# Designing a nanobody against a Sphingomonadaceae response regulator

The target is a response regulator from Sphingomonadaceae, or possibly one domain of it.

Target sequence: MSIERVLIVEDEPLIAMMLEDFLEMLGKQLAGTCDTVQSALATIADERPDAAILDINLSGGEKSWAVADALAAAGIPFVLSSGGDEVTDGHADRPRLTKPYTMDGVEKALAALDT

Starting nanobody, numbered sequentially along the chain: QVQLVESGGGSAQPGGSLRLSCAVSGSTFGIYEMGWFRQAPGKQRELVARINRIDNSINYADSVKGRFTISRDNGWNTVYLQSNSLKPEDSAVYYCNVERRLLLLGITEDYWGQGTQVTVSS

Predicted structure:
Amino acid sequence: MSIERVLIVEDEPLIAMMLEDFLEMLGKQLAGTCDTVQSALATIADERPDAAILDINLSGGEKSWAVADALAAAGIPFVLSSGGDEVTDGHADRPRLTKPYTMDGVEKALAALDT
Amino acid sequence: QVQLVESGGGSAQPGGSLRLSCAVSGSTFGIYEMGWFRQAPGKQRELVARINRIDNSINYADSVKGRFTISRDNGWNTVYLQSNSLKPEDSAVYYCNVERRLLLLGITEDYWGQGTQVTVSS
């Protein structure tokens, strides 16, 4: 199935807005943009995204691994966004996206989720 | 296409309260700023309150400071205006405003709701 409804989990507002721009230009829909674990978990339940772009590090030192676990449990594919050096907590084989983002990088990362 | 639907307007007594809501639907990409403006008969539309997504800064008109509170949900799909200690001079049509920015293209778009009437009896 093609990826159409994407969840963004990102706590930096300008980065989140750039990802939203990329998704719009790629013809995707936004399931939501969340900056906390709690809001991301609620959005997974309520909006049922078919993919996610998940930043590993959120504000306040919070890691997004609970969101990764929920996405995996729901069978929702996702891309991990990182600064490079990660402890993946069982998600080492997920596609990666490194900052600064480009449209080509986002497109390729999402394409890796399709098959 | 962003669509804005205001609710919560109506009549109040002086000193009363109303809570306005603005639901954002359609394409919610690139929301940069949300706010409330108002227009009384014969007057220009004026800012009431505005909240910025980038730094979470809030601006209030001097006439409402301490009485009105702007807030939003975590997903920027709804903006609220809690309007306390209402006065007859607060009577106006209240408009929701959303500023959308396409950062990669450098384009700014403004969207307005149809307005909701707030009437405070004198």

The structures and binding changes described here are computational predictions, not experimental observations.

## L104I

Does L104I enhance binding to the target? No, predicted binding is about the same. The binder's Leu104, in CDR3, makes a backbone hydrogen bond to the target's Asp21 and packs against Asp21, Phe22 and Met25 on the same helix. Isoleucine, equally large and hydrophobic, keeps all of this. The starting sequence remains the working design.

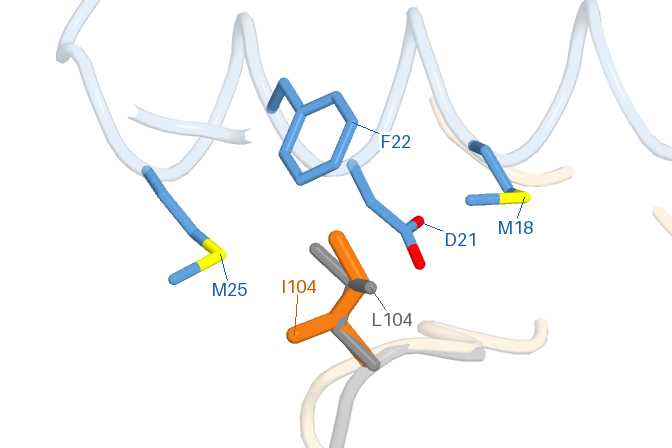
L104I beside the target's Met18, Asp21, Phe22 and Met25, with the old side chain gray, the new one orange and target residues blue. In every panel, a dashed line is a polar contact in that particular model; the text follows the consensus of the predictions, so the two can differ.

## G30L

What's the verdict on G30L? Unfavourable, with weaker predicted binding. Gly30, in the binder's CDR1, hydrogen-bonds through its backbone to the target's Glu20. With leucine here, the model cannot place the binder reliably. Glycine allows backbone shapes that other residues find costly, and this loop may rely on one. We keep Gly30.

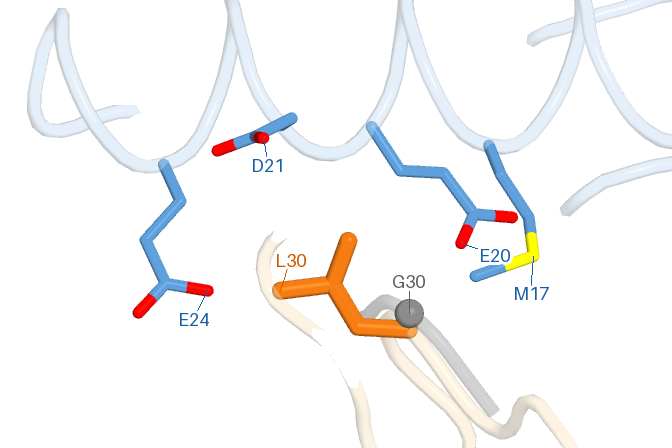
G30L near the target's Met17, Glu20, Asp21 and Glu24.

## Y32D

Is Y32D predicted to improve on the working design? No, it is a step backward. The binder's Tyr32, also in CDR1, rests against the target's Met17, while the aspartate variant has no dependable binding geometry. A negative charge plausibly sits poorly beside methionine, on a helix that already carries several acidic residues. Tyr32 stays.

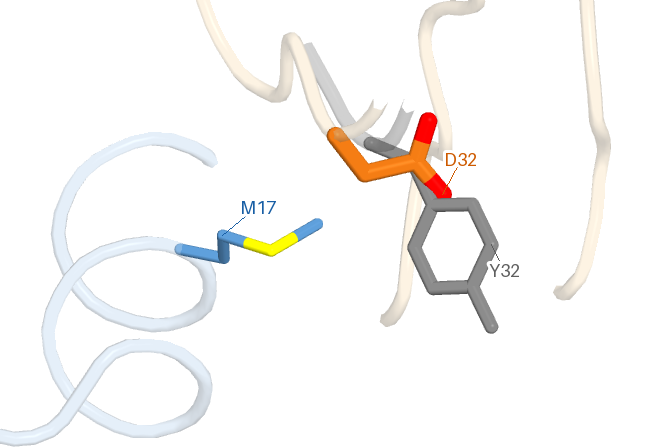
Y32D with the target's Met17.

## Y32V

And the verdict on Y32V? Strongly detrimental, by prediction. Tyrosine's contact with the target's Met17 gives way to an uncertain complex, so hydrophobicity alone is not enough here. Valine branches right beside the backbone, which may disturb the loop. We leave it behind.

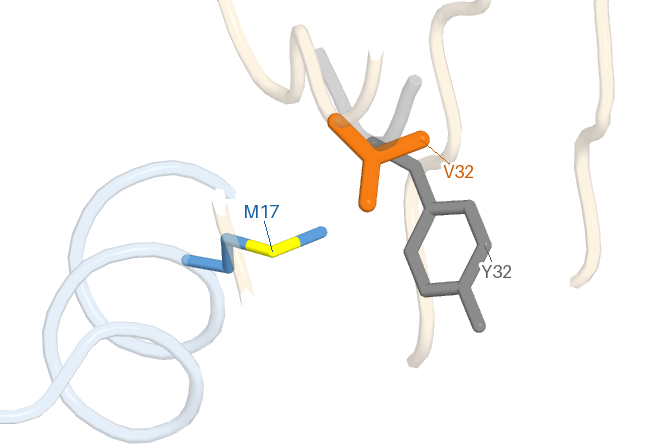
Y32V with the target's Met17.

## Y32K and L104I

If we make Y32K and L104I together, do we lose affinity? Yes, predicted affinity falls sharply. Neither the contact of binder position 32 with the target's Met17 nor those of position 104 around Asp21 can be confirmed. Because L104I alone is about neutral, suspicion falls on the lysine, whose charge may not suit a methionine neighbour. Neither mutation is kept.

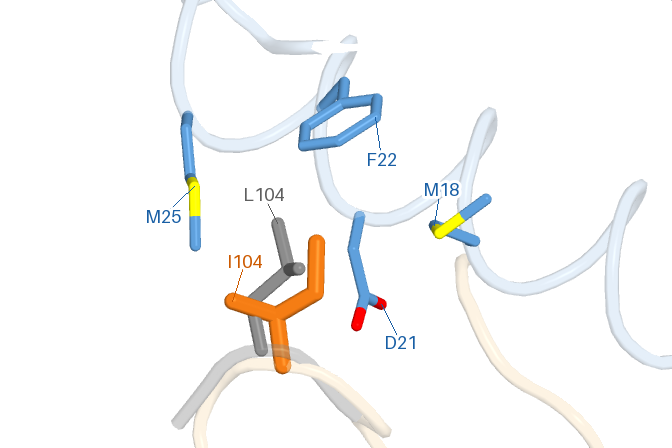
L104I near the target's Met18, Asp21, Phe22 and Met25.

## S27T and G30R

Is S27T with G30R expected to enhance or reduce affinity? It is expected to reduce it greatly. In the binder's CDR1, Ser27 has no steady target contact and Gly30 supplies the backbone bond to the target's Glu20. The variant finds no convincing placement. Losing glycine is a plausible cause, although the threonine could contribute. The working design is unchanged.

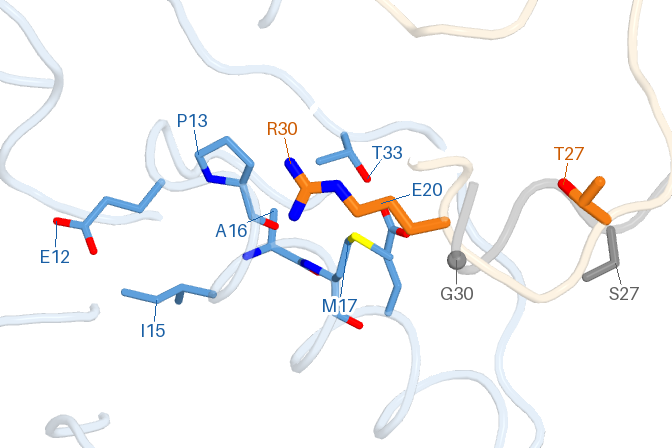
S27T and G30R laid onto the earlier design's pose, near target residues including Pro13, Ala16, Met17 and Glu20.

## R53T and L103V

Does R53T with L103V enhance binding? No, predicted binding is far weaker. The binder's Arg53, in CDR2, lies against the target's Met17 and forms a salt bridge with Glu20. Leu103, in CDR3, also meets Met17 and bonds through its backbone to the target's Asp21. Threonine cannot make a salt bridge and valine has less reach, so either could explain why no clear complex emerges. We discard both.

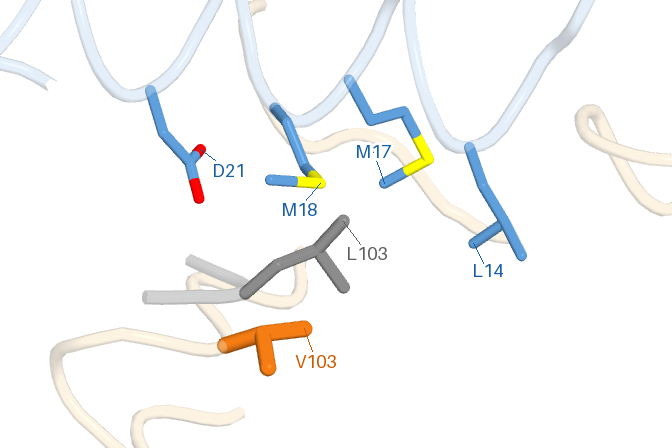
L103V laid onto the earlier design's pose, near the target's Leu14, Met17, Met18 and Asp21.

## Y32N and N56R

What's the verdict on Y32N with N56R? Favourable: predicted binding improves. The binder's Asn32 still meets the target's Met17, so an aromatic ring is not essential there. In CDR2, Asn56 has no steady partner, whereas Arg56 hydrogen-bonds to the backbone of the target's Asp11, in a loop, and lies against Pro13. Elsewhere, the binder's Ile54 gains contact with the target's Met17, and framework Asn74 with the target's Ser39.

Arginine's length and hydrogen-bond donors suit reaching a distant backbone, but we cannot divide the credit between the mutations. This variant becomes the working design.

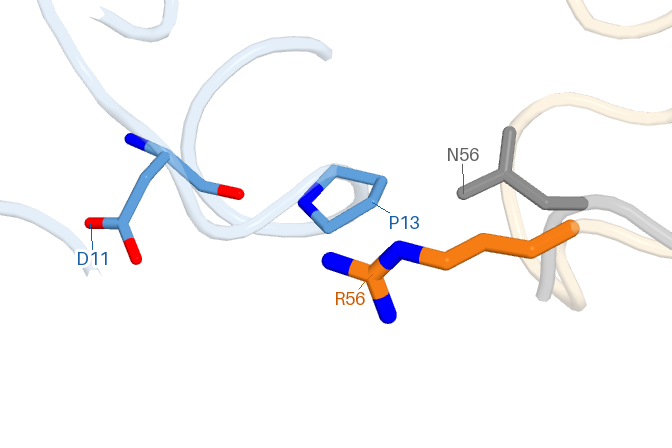
N56R with the target's Asp11 and Pro13.

## G30R and R101F

Is G30R with R101F predicted to be an improvement? No, it is a large step backward. The binder's Gly30 bonds to the target's Glu20, while Arg101, in CDR3, only grazes the target's Met17 and Asp21. The variant's position on the target is unresolved. Replacing glycine again coincides with a loss, though removing a positive charge near this acidic helix could also matter. Neither mutation goes forward.

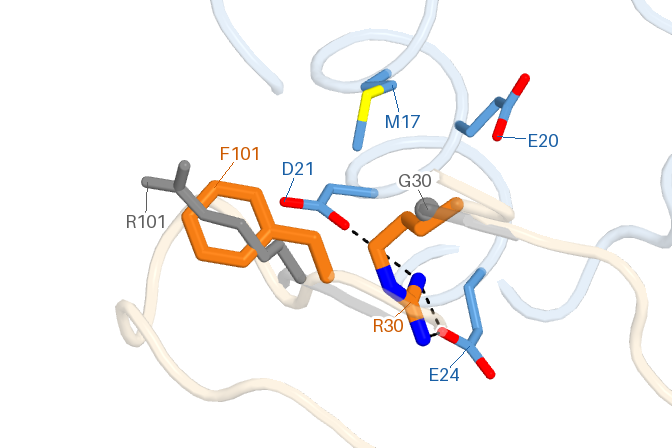
G30R and R101F near the target's Met17, Glu20, Asp21 and Glu24.

## R53K and L104D

Our verdict on R53K with L104D? Highly detrimental in the model, which settles on no reliable complex. Lysine keeps the charge of the binder's Arg53 but may not reproduce its fit to the target's Met17 and Glu20. Aspartate at binder position 104 replaces a leucine that lies against the target's Asp21, Phe22 and Met25, inviting repulsion and giving up hydrophobic surface. Either could be responsible, and we keep neither.

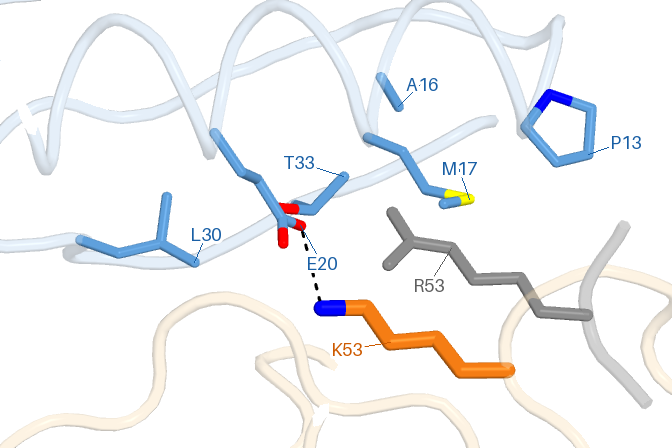
R53K near target residues including Ala16, Met17 and Glu20.

## F29Y and L102R

If we make F29Y and L102R, do we lose affinity? No, we are predicted to gain it. The binder's Phe29, in CDR1, lies against the target's Glu20, Leu23, Glu24, Gln29 and Leu30, where the helix gives way to a loop. Tyr29 keeps these contacts except Gln29 and adds a hydrogen bond to the backbone of the target's Lys28, the kind of bond its hydroxyl makes possible.

In CDR3, Arg102 only brushes the target's Asp21 and Glu24, as leucine does, although its charge may suit them. The new bond is the visible gain, but neither mutation is tested alone. Both enter the working design.

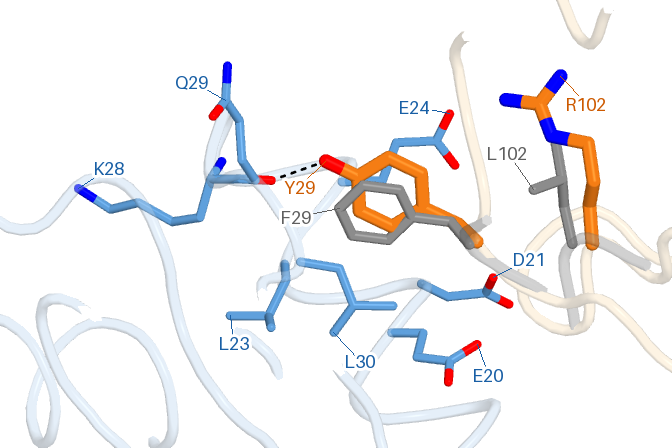
F29Y and L102R with target residues including Glu20, Asp21, Glu24, Lys28 and Leu30.

## N32T and R100Y

Should we expect N32T with R100Y to enhance or reduce affinity? We should expect a large reduction. The binder's Asn32 contacts the target's Met17, and Arg100, in CDR3, forms a salt bridge with the target's Glu24. The variant cannot be placed with confidence. Tyrosine forfeits the charge pairing, and threonine branches like the unfavourable valine at position 32, so both are suspects. The working design stands.

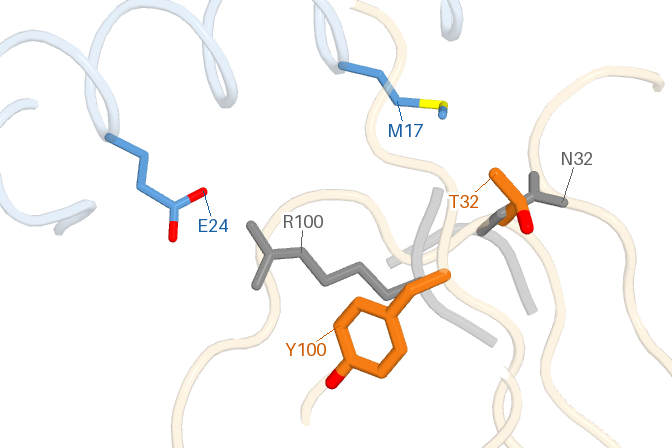
N32T and R100Y with the target's Met17 and Glu24.

## T28A

Does T28A enhance binding? Yes, it is predicted to. Threonine and alanine at this CDR1 position both make only glancing contact with the target's Glu20 and Leu30. The changes appear next door: the binder's Ser27 now packs against the target's Leu30 and hydrogen-bonds to its backbone, while the binder's Tyr29 loses contact with the target's Leu23. The smaller side chain perhaps lets the loop settle differently. Ala28 joins the working design.

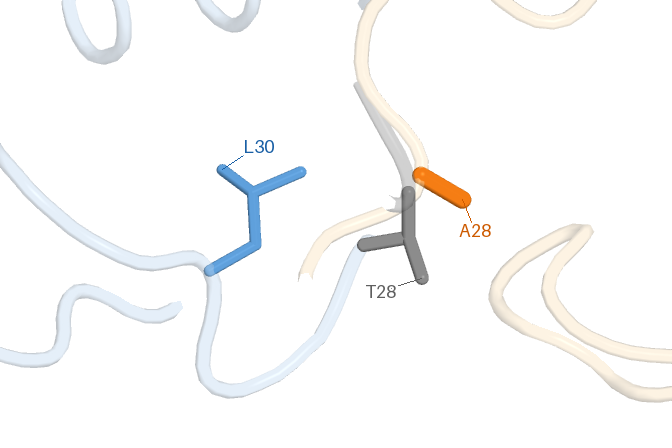
T28A with the target's Leu30.

## L103M

What's the verdict on L103M? Neutral, with predicted binding roughly unchanged. The binder's Leu103 now covers the target's Leu14, Met17 and Met18 and makes its backbone bond to Asp21. Methionine preserves all of that and adds packing against Asp21. A flexible hydrophobic chain seems to suit this patch equally well, but the extra contact brings no clear benefit. We retain leucine.

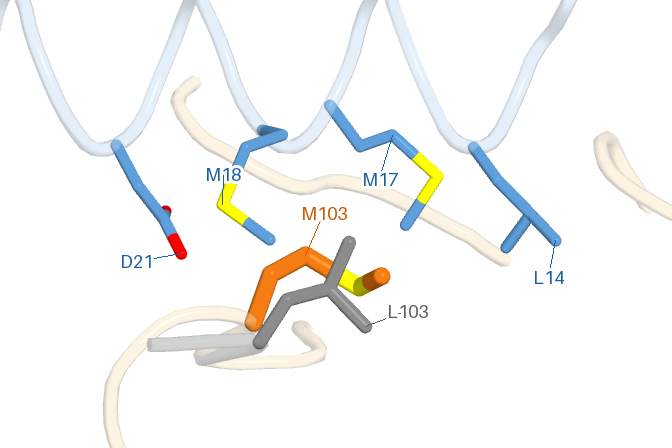
L103M with the target's Leu14, Met17, Met18 and Asp21.

## I31T and R56L

Is I31T with R56L predicted to beat the working design? No, it is a step backward. At binder position 31, in CDR1, both side chains hardly reach the target's Met17 and Glu20. Leu56 loses arginine's hydrogen bond to the backbone of the target's Asp11 and finds no steady partner, although the binder's Arg101 gains contact with the target's Met17. The missing bond is the likelier explanation, but an effect of threonine on the loop is possible. Both are dropped.

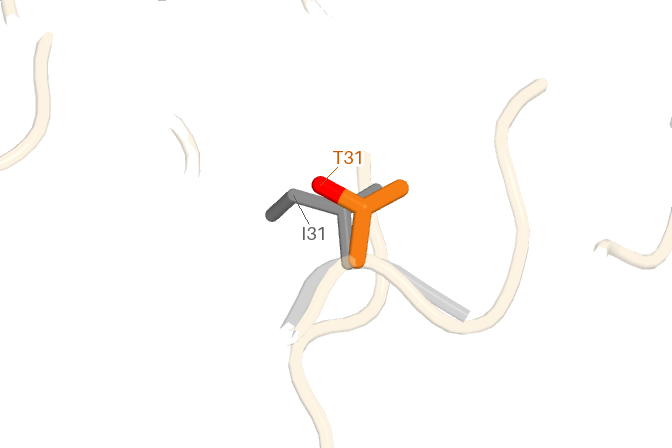
I31T, with no target residue close enough to be drawn.

## R53A and L104V

The verdict on R53A with L104V? Severely detrimental, as computed, with no trustworthy binding geometry. Alanine cannot supply the salt bridge from the binder's Arg53 to the target's Glu20, and offers little surface to Met17. Valine shortens the binder's Leu104, which now packs against the target's Met18, Asp21 and Phe22. Every replacement of Arg53 so far accompanies a large loss, but always alongside another mutation. We keep both original residues.

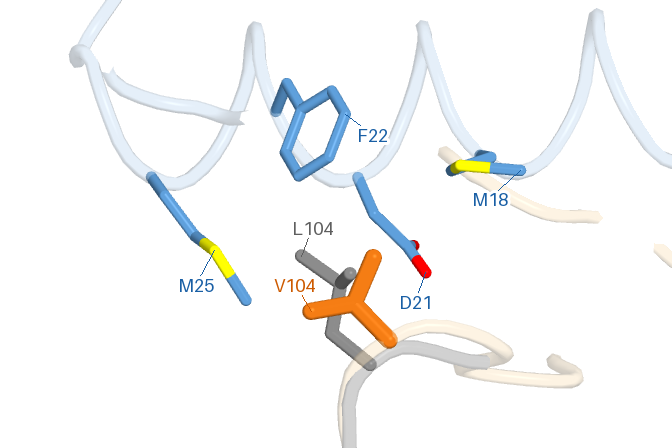
L104V near the target's Met18, Asp21, Phe22 and Met25.

## A28S and G30L

If we make A28S and G30L, do we lose affinity? Yes, predicted affinity falls steeply. The binder's Leu30 keeps the backbone bond to the target's Glu20 and adds packing against Glu20 and Asp21, so a side chain can fit here. The binder's Arg102 also gains a salt bridge to the target's Glu24, and Leu104 reaches the target's Met25.

Against that, the binder's Ser28 has none of alanine's light contacts, Ser27 loses both its bond and its packing with the target's Leu30, and Tyr29 leaves the target's Glu20. A shifted CDR1 may cost more than the new contacts repay, though the contacts alone do not explain so large a drop. Neither mutation is adopted.

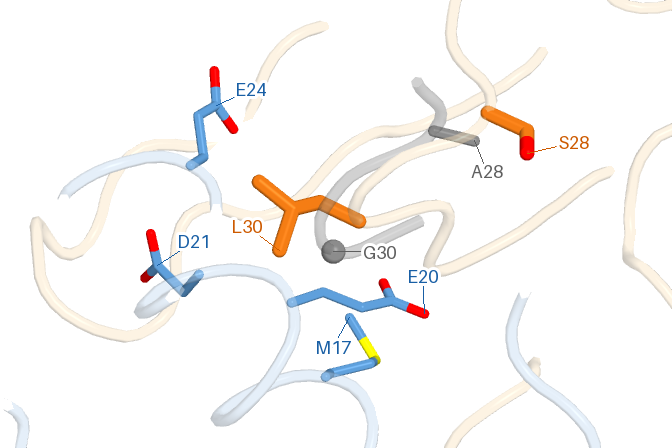
A28S and G30L near the target's Met17, Glu20, Asp21 and Glu24.

## The final design

The best design carries T28A, F29Y, Y32N, N56R and L102R. It is predicted to bind far better than the starting nanobody, and its interface is modelled with confidence.

Final sequence: QVQLVESGGGSAQPGGSLRLSCAVSGSAYGINEMGWFRQAPGKQRELVARINRIDRSINYADSVKGRFTISRDNGWNTVYLQSNSLKPEDSAVYYCNVERRRLLLGITEDYWGQGTQVTVSS

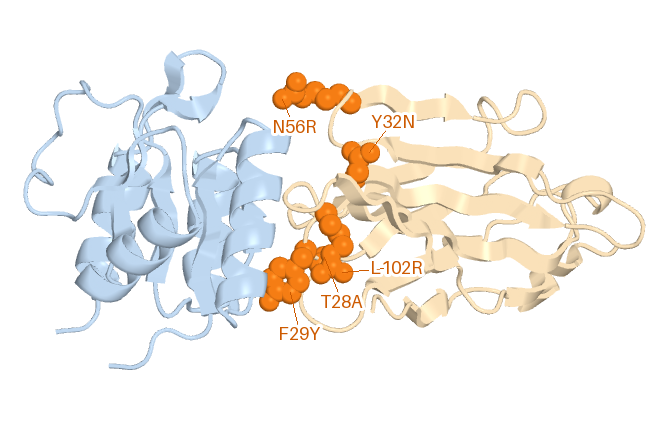
The whole final complex, with the target pale blue, the binder pale orange and side chains that differ from the start as orange spheres.

## What does this target want from a binder?

The predictions favour a binder that covers the hydrophobic residues of one helix and pairs with its acidic ones. Binder positions 103 and 104 want sizeable hydrophobic side chains over the target's Leu14, Met17, Met18 and Phe22, with backbone bonds to Asp21. Leucine serves at both, and methionine at 103 or isoleucine at 104 does about as well. The binder's Ile54 and Asn32 add cover on the target's Met17, while Arg53 and Arg100 form salt bridges with the target's Glu20 and Glu24 respectively.

At the edges, the favoured designs bond to the backbone of the target's loops: the binder's Arg56 to Asp11, Tyr29 to Lys28, and Ser27 to Leu30. In CDR1, the predictions prefer a small alanine at 28, the only gain traced to a single mutation, and glycine at 30 for the backbone bond to the target's Glu20.

They argue against bulky replacements for the binder's Gly30 and against aspartate, valine or, probably, lysine at 32. Replacing Arg53, Arg56 or Arg100, shortening Leu103 or Leu104, or putting an acid at 104 also looks risky, although that evidence comes only from paired mutations.